Designing a minibinder against a YCII-related protein from Deminuibacter soli

The surface this binder covers is a helical stretch of the target, together with a nearby strand and loop. The target is a YCII-related domain-containing protein from Deminuibacter soli, and the sequence used may be just one domain of it.

Target: MGQFGCNLQVKSAIMFLLELTYKVSQAEVDERMPAHAAYLNASHDRGEVIFAGYKSPRTGGLIVANFNDKTAVECFVHKDPFYLGHVADYRIVEFSPQLGKELFGAAVQA

Starting binder, 90 residues: GIEIKPVEKEAENVYRVRFSIDEKVDEEILEKVVEEVQEELFDKIFFASPAKKDENGNPVISVYFSKKPSEEDIEEIKEAIKEAIEKYLQ

This is the structural model for those sequences.
Amino acid sequence: MGQFGCNLQVKSAIMFLLELTYKVSQAEVDERMPAHAAYLNASHDRGEVIFAGYKSPRTGGLIVANFNDKTAVECFVHKDPFYLGHVADYRIVEFSPQLGKELFGAAVQA
Amino acid sequence: GIEIKPVEKEAENVYRVRFSIDEKVDEEILEKVVEEVQEELFDKIFFASPAKKDENGNPVISVYFSKKPSEEDIEEIKEAIKEAIEKYLQ
């Protein structure tokens, strides 16, 4: 799967929290989960997605990711099968990690 | 009972096994069962989720793996589902 035009530099002082909110039933989410999971796994293998999980209750998911800037993370979001298939809406929050920096793959400067 | 569906390779490093539950388990209990399975078997599975009901209207749980699960892994998950159901269906 090509990510032509995306910035792959993931070592920066900023990170992104991506909140997904499902627009469809859990059963419909499950039908499309394999493509989404493969997309996230590939990004994780590249060191972009650091960790991900589902919300409680299961109204969506959360992703913490290393991307250099908002353009890179928006490119990532727009190629996600969940975004393309209208399974979920994304909310993007940029932040600078302070406490717990050793748990992230990005270089963080205090 | 619990019927184990065939292992499905959905993509590279994405395998799915579906478990049909031939018991009257409502959505609230099904969610609790899924959460218990995910927590108990965290190190063996990638993700567990409620799925579309089967052709008989039975509840279904999808369980995802990053590698092809062994028959022993699948049976362990089946037993965890069974135990969770018994726990929540007093």

All structures and effects here come from prediction, not measurement, and real binding may differ. Each mutant carries one change and is compared with the incumbent, the best design up to that point. The first incumbent is the starting binder, which the model cannot place on the target with any confidence.

1. Swapping in leucine in place of the binder's Pro50 is predicted to leave it a weaker binder of the target. The position is in a loop, where leucine trades proline's backbone constraint for a larger, more mobile hydrophobic group. Neither version docks convincingly, so there are no contacts to explain the drop. The starting design stays the incumbent.

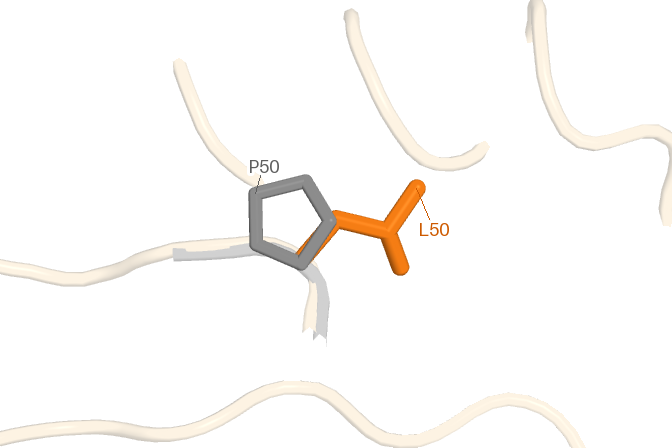
Leucine in place of Pro50, with no target residue near enough to draw; close-ups show the old side chain in gray, the new one in orange and target residues in blue. Only one of the repeated predictions is pictured each time, with dashes for its possible hydrogen bonds; the text follows the consensus of the predictions, so the two can differ.

2. The model suggests that isoleucine in place of Ser62 leaves affinity lower than before. This puts a branched hydrocarbon where the binder's sixth strand has a small hydroxyl. Isoleucine generally suits strands, but the binder still has no dependable placement, and the cause of the loss is unclear. Ser62 stays.

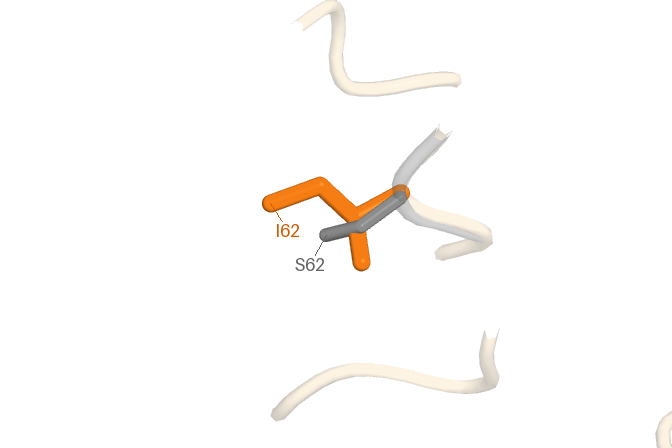
Isoleucine in place of Ser62, with the old binder overlaid on the new pose and no target residue within drawing range.

3. The change to leucine in place of Arg16 hurts predicted binding. The binder's third strand gives up a positive charge and a good hydrogen-bond donor for a shorter, greasy side chain. With the docking uncertain on both sides, I can't tie that to a particular lost interaction. Arg16 is kept.

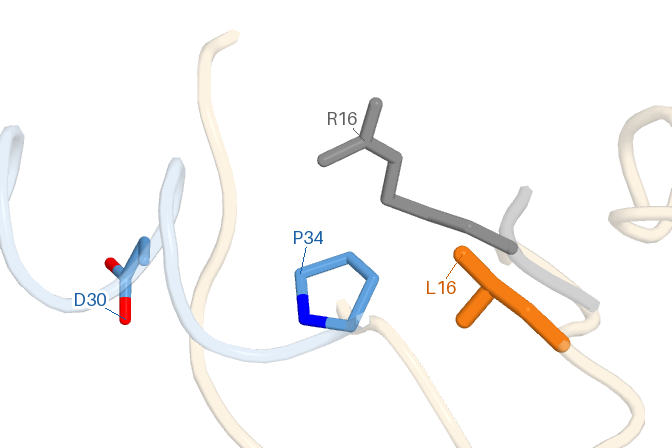
Leucine in place of Arg16, shown with the target's Asp30 and Pro34.

4. With tyrosine in place of Val14, expect a weaker binder. Also on the third strand, this replaces a compact side chain with a large aromatic one. A ring offers more surface to bury, but it needs room and a partner, and no credible complex emerges to show it has either. The change is dropped.

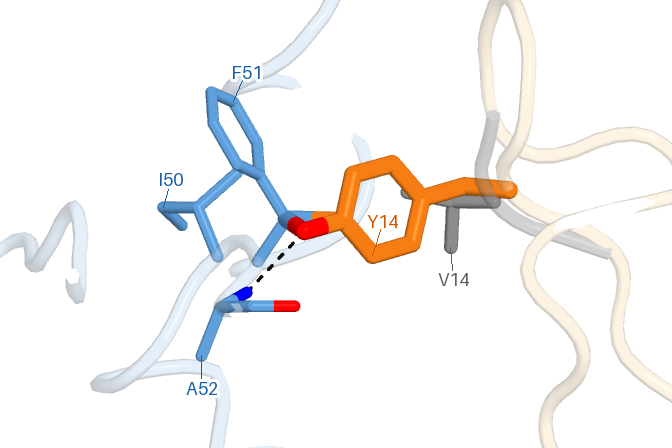
Tyrosine in place of Val14, with the old binder overlaid on the new pose and the target's Ile50, Phe51 and Ala52 drawn.

5. According to the model, proline in place of Ala51 lowers affinity. Next to the binder's Pro50, it makes a proline pair, restricting the loop and removing a backbone NH. Stiffening generally pays only if it fixes a useful shape, and here the binding mode remains unresolved. Ala51 stays.

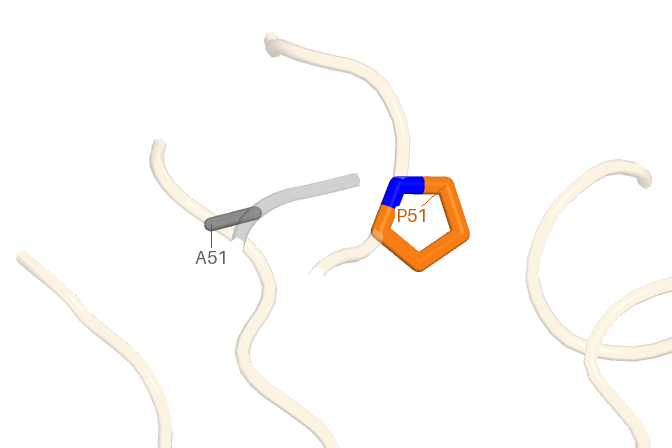
Proline in place of Ala51, with the old binder overlaid on the new pose and no target residue close enough to show.

6. Putting glutamate in place of Lys52 is predicted to hurt binding. The charge at this spot on the binder's fifth strand flips from positive to negative. Neither residue gives a trustworthy complex, so blaming a specific repulsion would be guesswork. The incumbent holds.

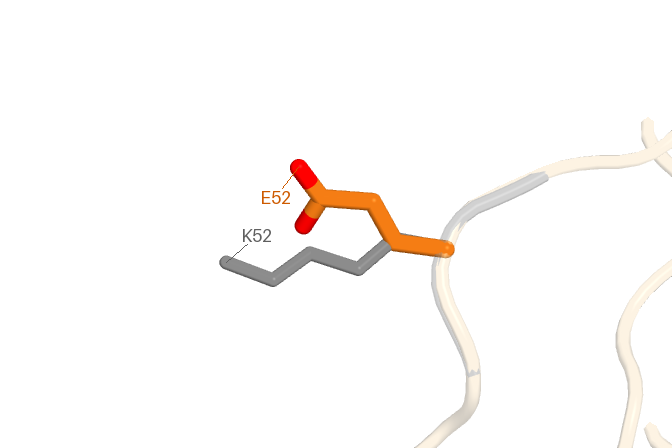
Glutamate in place of Lys52, with the old binder overlaid on the new pose and no target residue in range.

7. Swapping in lysine in place of Glu35 should, by the prediction, give a weaker binder. This is the opposite charge reversal, made on the binder's first helix. Both residues are comfortable in helices, and with no reliable interface to inspect, the decline goes unexplained. Glu35 is retained.

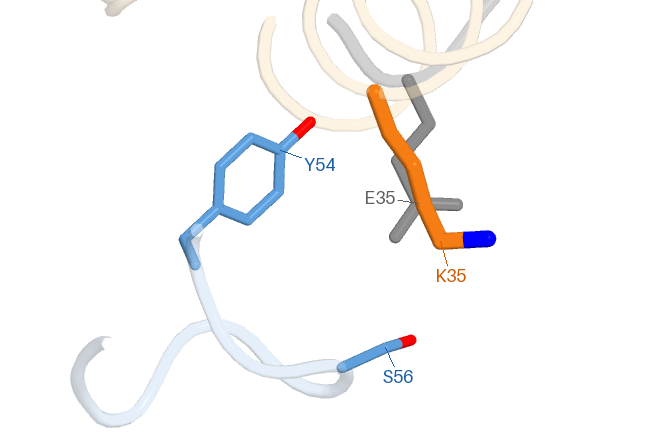
Lysine in place of Glu35, shown with the target's Tyr54 and Ser56.

8. The model suggests that glutamate in place of Ala48 leaves affinity lower. A methyl on the binder's fourth strand becomes a longer acidic side chain that needs water or a polar partner. The model is still unsure where the binder sits, so contacts offer no explanation. Ala48 stays.

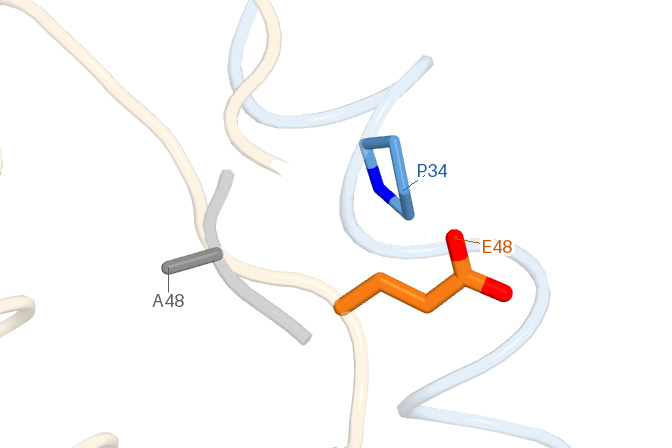
Glutamate in place of Ala48, with the old binder overlaid on the new pose and the target's Pro34 drawn.

9. The change to lysine in place of Ser62 hurts modelled binding. It brings length and positive charge to the sixth strand without settling the binder on the target. Both isoleucine and lysine now trail serine, which may mean the position prefers something small, though uncertain poses make that thin evidence. The starting design remains the incumbent.

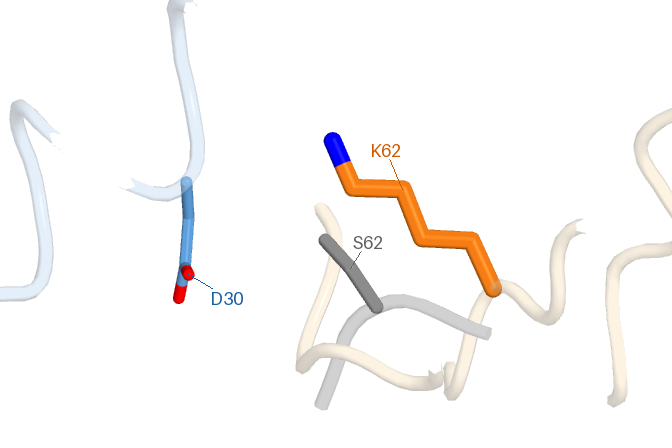
Lysine in place of Ser62, shown with the target's Asp30.

10. Swapping in tyrosine in place of Lys52 is predicted to make a far stronger binder. Where the lysine version has no dependable placement, this one docks confidently. Tyr52 lies against the target's Gln26, Ala27 and Asp30, all in helical structure, and hydrogen-bonds to Asp30. The likely reason is that tyrosine does two jobs: its ring covers the helix surface while its hydroxyl can donate to a carboxylate. Neither lysine nor glutamate offers that broad, rigid face. This mutant becomes the incumbent.

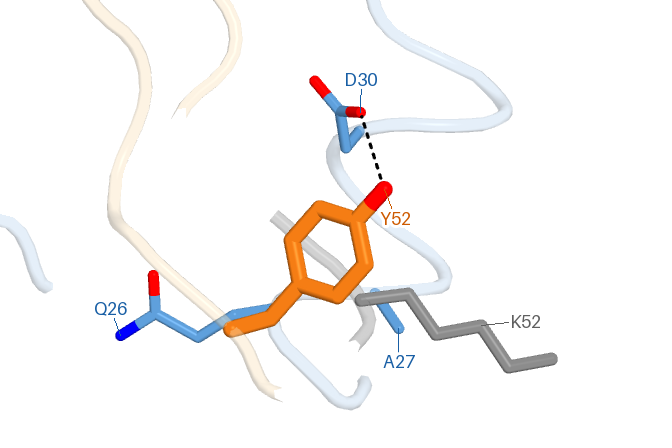
Tyrosine in place of Lys52, with the old binder overlaid on the new pose and the target's Gln26, Ala27 and Asp30 drawn.

11. Now on the Tyr52 background, the model suggests that leucine in place of Pro50 leaves affinity far lower. In the incumbent, Pro50 nestles against the target's Gln26, Tyr54 and Arg58, linking helix, strand and loop. With leucine, the model can no longer place the binder reliably. Proline probably supplies both a compact packing surface and a loop shape that positions Tyr52. Leucine has now lost on both backgrounds, and Pro50 stays.

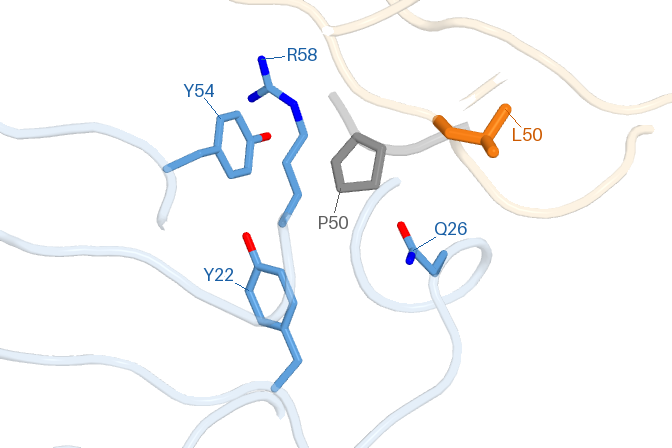
Leucine in place of Pro50, with the mutant overlaid on the earlier design's pose and the target's Tyr22, Gln26, Tyr54 and Arg58 drawn.

12. The change to isoleucine in place of Phe46 badly hurts predicted binding. Phe46, on the binder's fourth strand, rests against the target's Asn41, and the mutant loses the well-defined docking. Since both side chains are hydrophobic, I read this as a matter of shape: isoleucine lacks the ring's reach and flat face. An effect on the binder's own packing is also possible. Phe46 is kept.

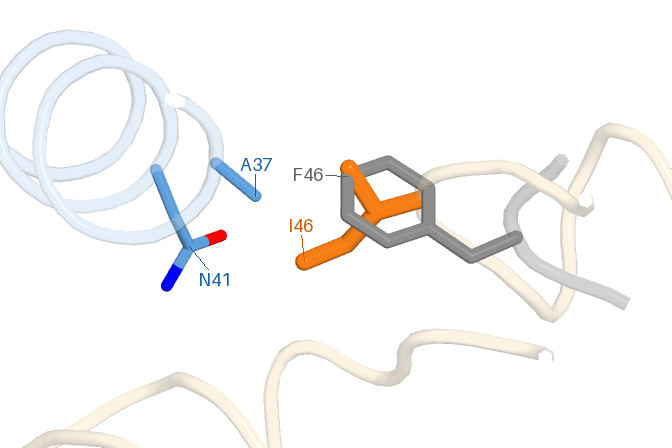
Isoleucine in place of Phe46, shown with the target's Ala37 and Asn41.

13. With glutamate in place of Ala51, expect a much weaker binder. The binder's Ala51 only grazes the target's Gln26, yet replacing it leaves the placement uncertain. So light a contact hardly explains the loss. Sitting between Pro50 and Tyr52, a longer, charged side chain may crowd the interface or disturb the loop. The Tyr52 design remains the incumbent.

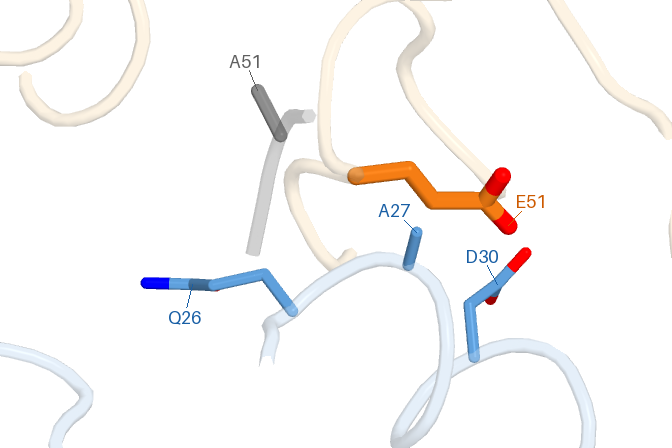
Glutamate in place of Ala51, with the mutant overlaid on the earlier design's pose and the target's Gln26, Ala27 and Asp30 drawn.

14. The model suggests that asparagine in place of Tyr64 leaves affinity much lower. From the binder's sixth strand, Tyr64 hydrogen-bonds to both the side chain and the backbone of the target's Asp30, and presses against Met33 and Pro34. The mutant has no convincing pose. Asparagine can hydrogen-bond too, but it is presumably too short to reach the same partners, and it has no ring to cover those nonpolar residues. Tyr64 stays.

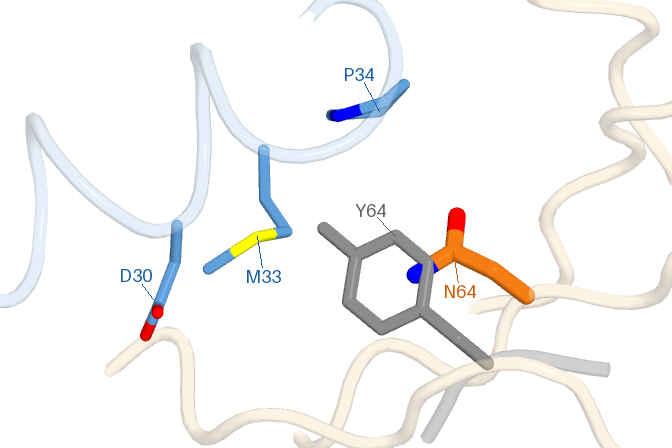
Asparagine in place of Tyr64, shown with the target's Asp30, Met33 and Pro34.

15. Putting isoleucine in place of Pro50 is predicted to hurt binding severely. Proline's packing against the target's Gln26, Tyr54 and Arg58 again gives way to an unresolved complex. Leucine and isoleucine branch differently but fail alike, which suggests that proline's ring and backbone geometry matter more here than hydrophobic bulk. The change is discarded.

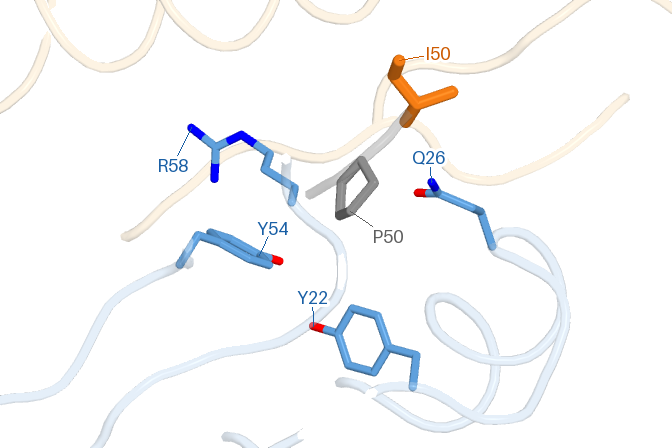
Isoleucine in place of Pro50, with the mutant overlaid on the earlier design's pose and the target's Tyr22, Gln26, Tyr54 and Arg58 drawn.

16. Swapping in valine in place of Ala51 leaves a far weaker binder in the prediction. Alanine's slight touch on the target's Gln26 is not built up into better packing; the docking becomes unreliable instead. Valine is uncharged, so charge cannot be the whole story at this position. With glutamate and, on the starting design, proline also losing, the loop seems to need alanine's small size or its backbone preferences. Ala51 stays.

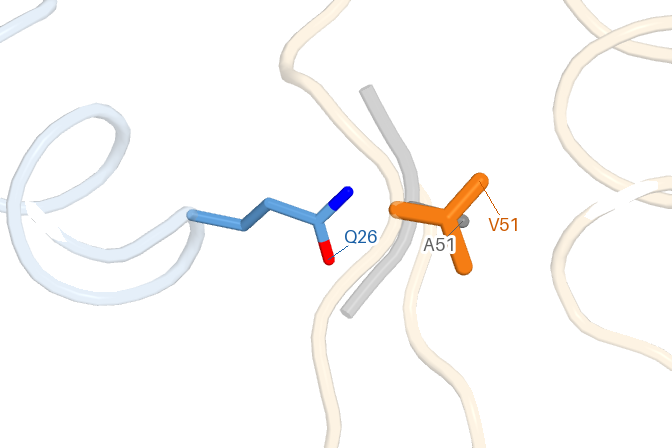
Valine in place of Ala51, shown with the target's Gln26.

17. The model suggests that alanine in place of Glu10 leaves affinity far higher than before. This position on the binder's second strand packs against the target's Pro34 with either residue. After the change, the neighboring Ala11 also meets Pro34, while the binder's Ser49 loses its hydrogen bond to Asp30. Plausibly, trimming the glutamate lets the strand settle onto the nonpolar proline ring and removes a negative charge from the vicinity of the target's Asp30 and Glu31. The contact shifts are modest and only partly explain so large a gain. This mutant becomes the incumbent.

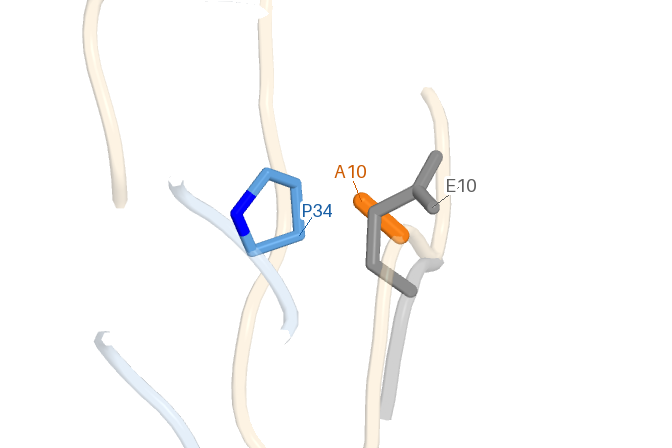
Alanine in place of Glu10, shown with the target's Pro34.

The best design overall carries tyrosine in place of Lys52 and alanine in place of Glu10. It has a confidently modelled interface and is predicted to bind far better than the start.

Final binder: GIEIKPVEKAAENVYRVRFSIDEKVDEEILEKVVEEVQEELFDKIFFASPAYKDENGNPVISVYFSKKPSEEDIEEIKEAIKEAIEKYLQ

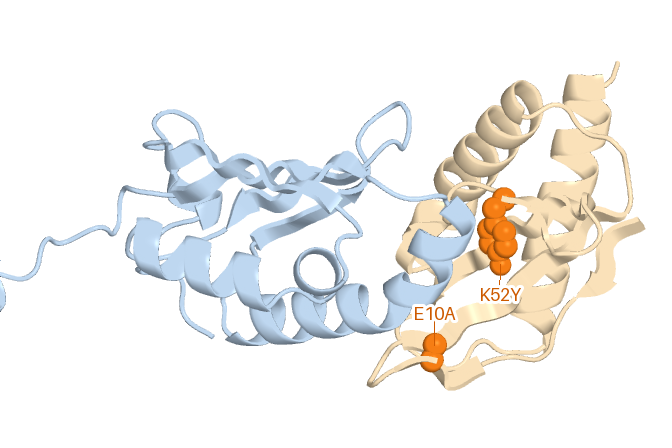
The whole final complex, with the target in pale blue, the binder in pale orange and the side chains that differ from the start as orange spheres.

So what does this target want? The predictions favor a binder that surrounds the target's Asp30 with hydrogen-bond donors and positive charge. In the final model, the binder's Tyr52, Tyr64, Ser62 and Arg16 hydrogen-bond to it, Arg16 also pairs with its charge, and Arg18 forms salt bridges to both Asp30 and Glu31. The tyrosines have the strongest support, apparently because they combine a donor with a ring that covers the helix. Arg16 and Ser62 beat their replacements only on the poorly placed starting design, and Arg18 is untested.

Around the target's Pro34, the predictions favor small nonpolar side chains: the binder's Ala10 and Ala11, plus Val14, which also meets Ala37 and Ala38. They favor an aromatic ring at binder position 46, against the target's Asn41, and proline at 50, against Gln26, Tyr54 and Arg58, followed by alanine at 51. The rest of the modelled interface comes from the binder's Phe47 on Met33 and Tyr54, Val34 on Arg58, and a backbone hydrogen bond from Ala48 to Arg58, though no mutant tests these on a well-docked design.

What the predictions disfavor is a charged residue at binder position 52, glutamate at 10, a larger side chain at 51, leucine or isoleucine at 50, and trading the rings at 46 and 64 for smaller side chains.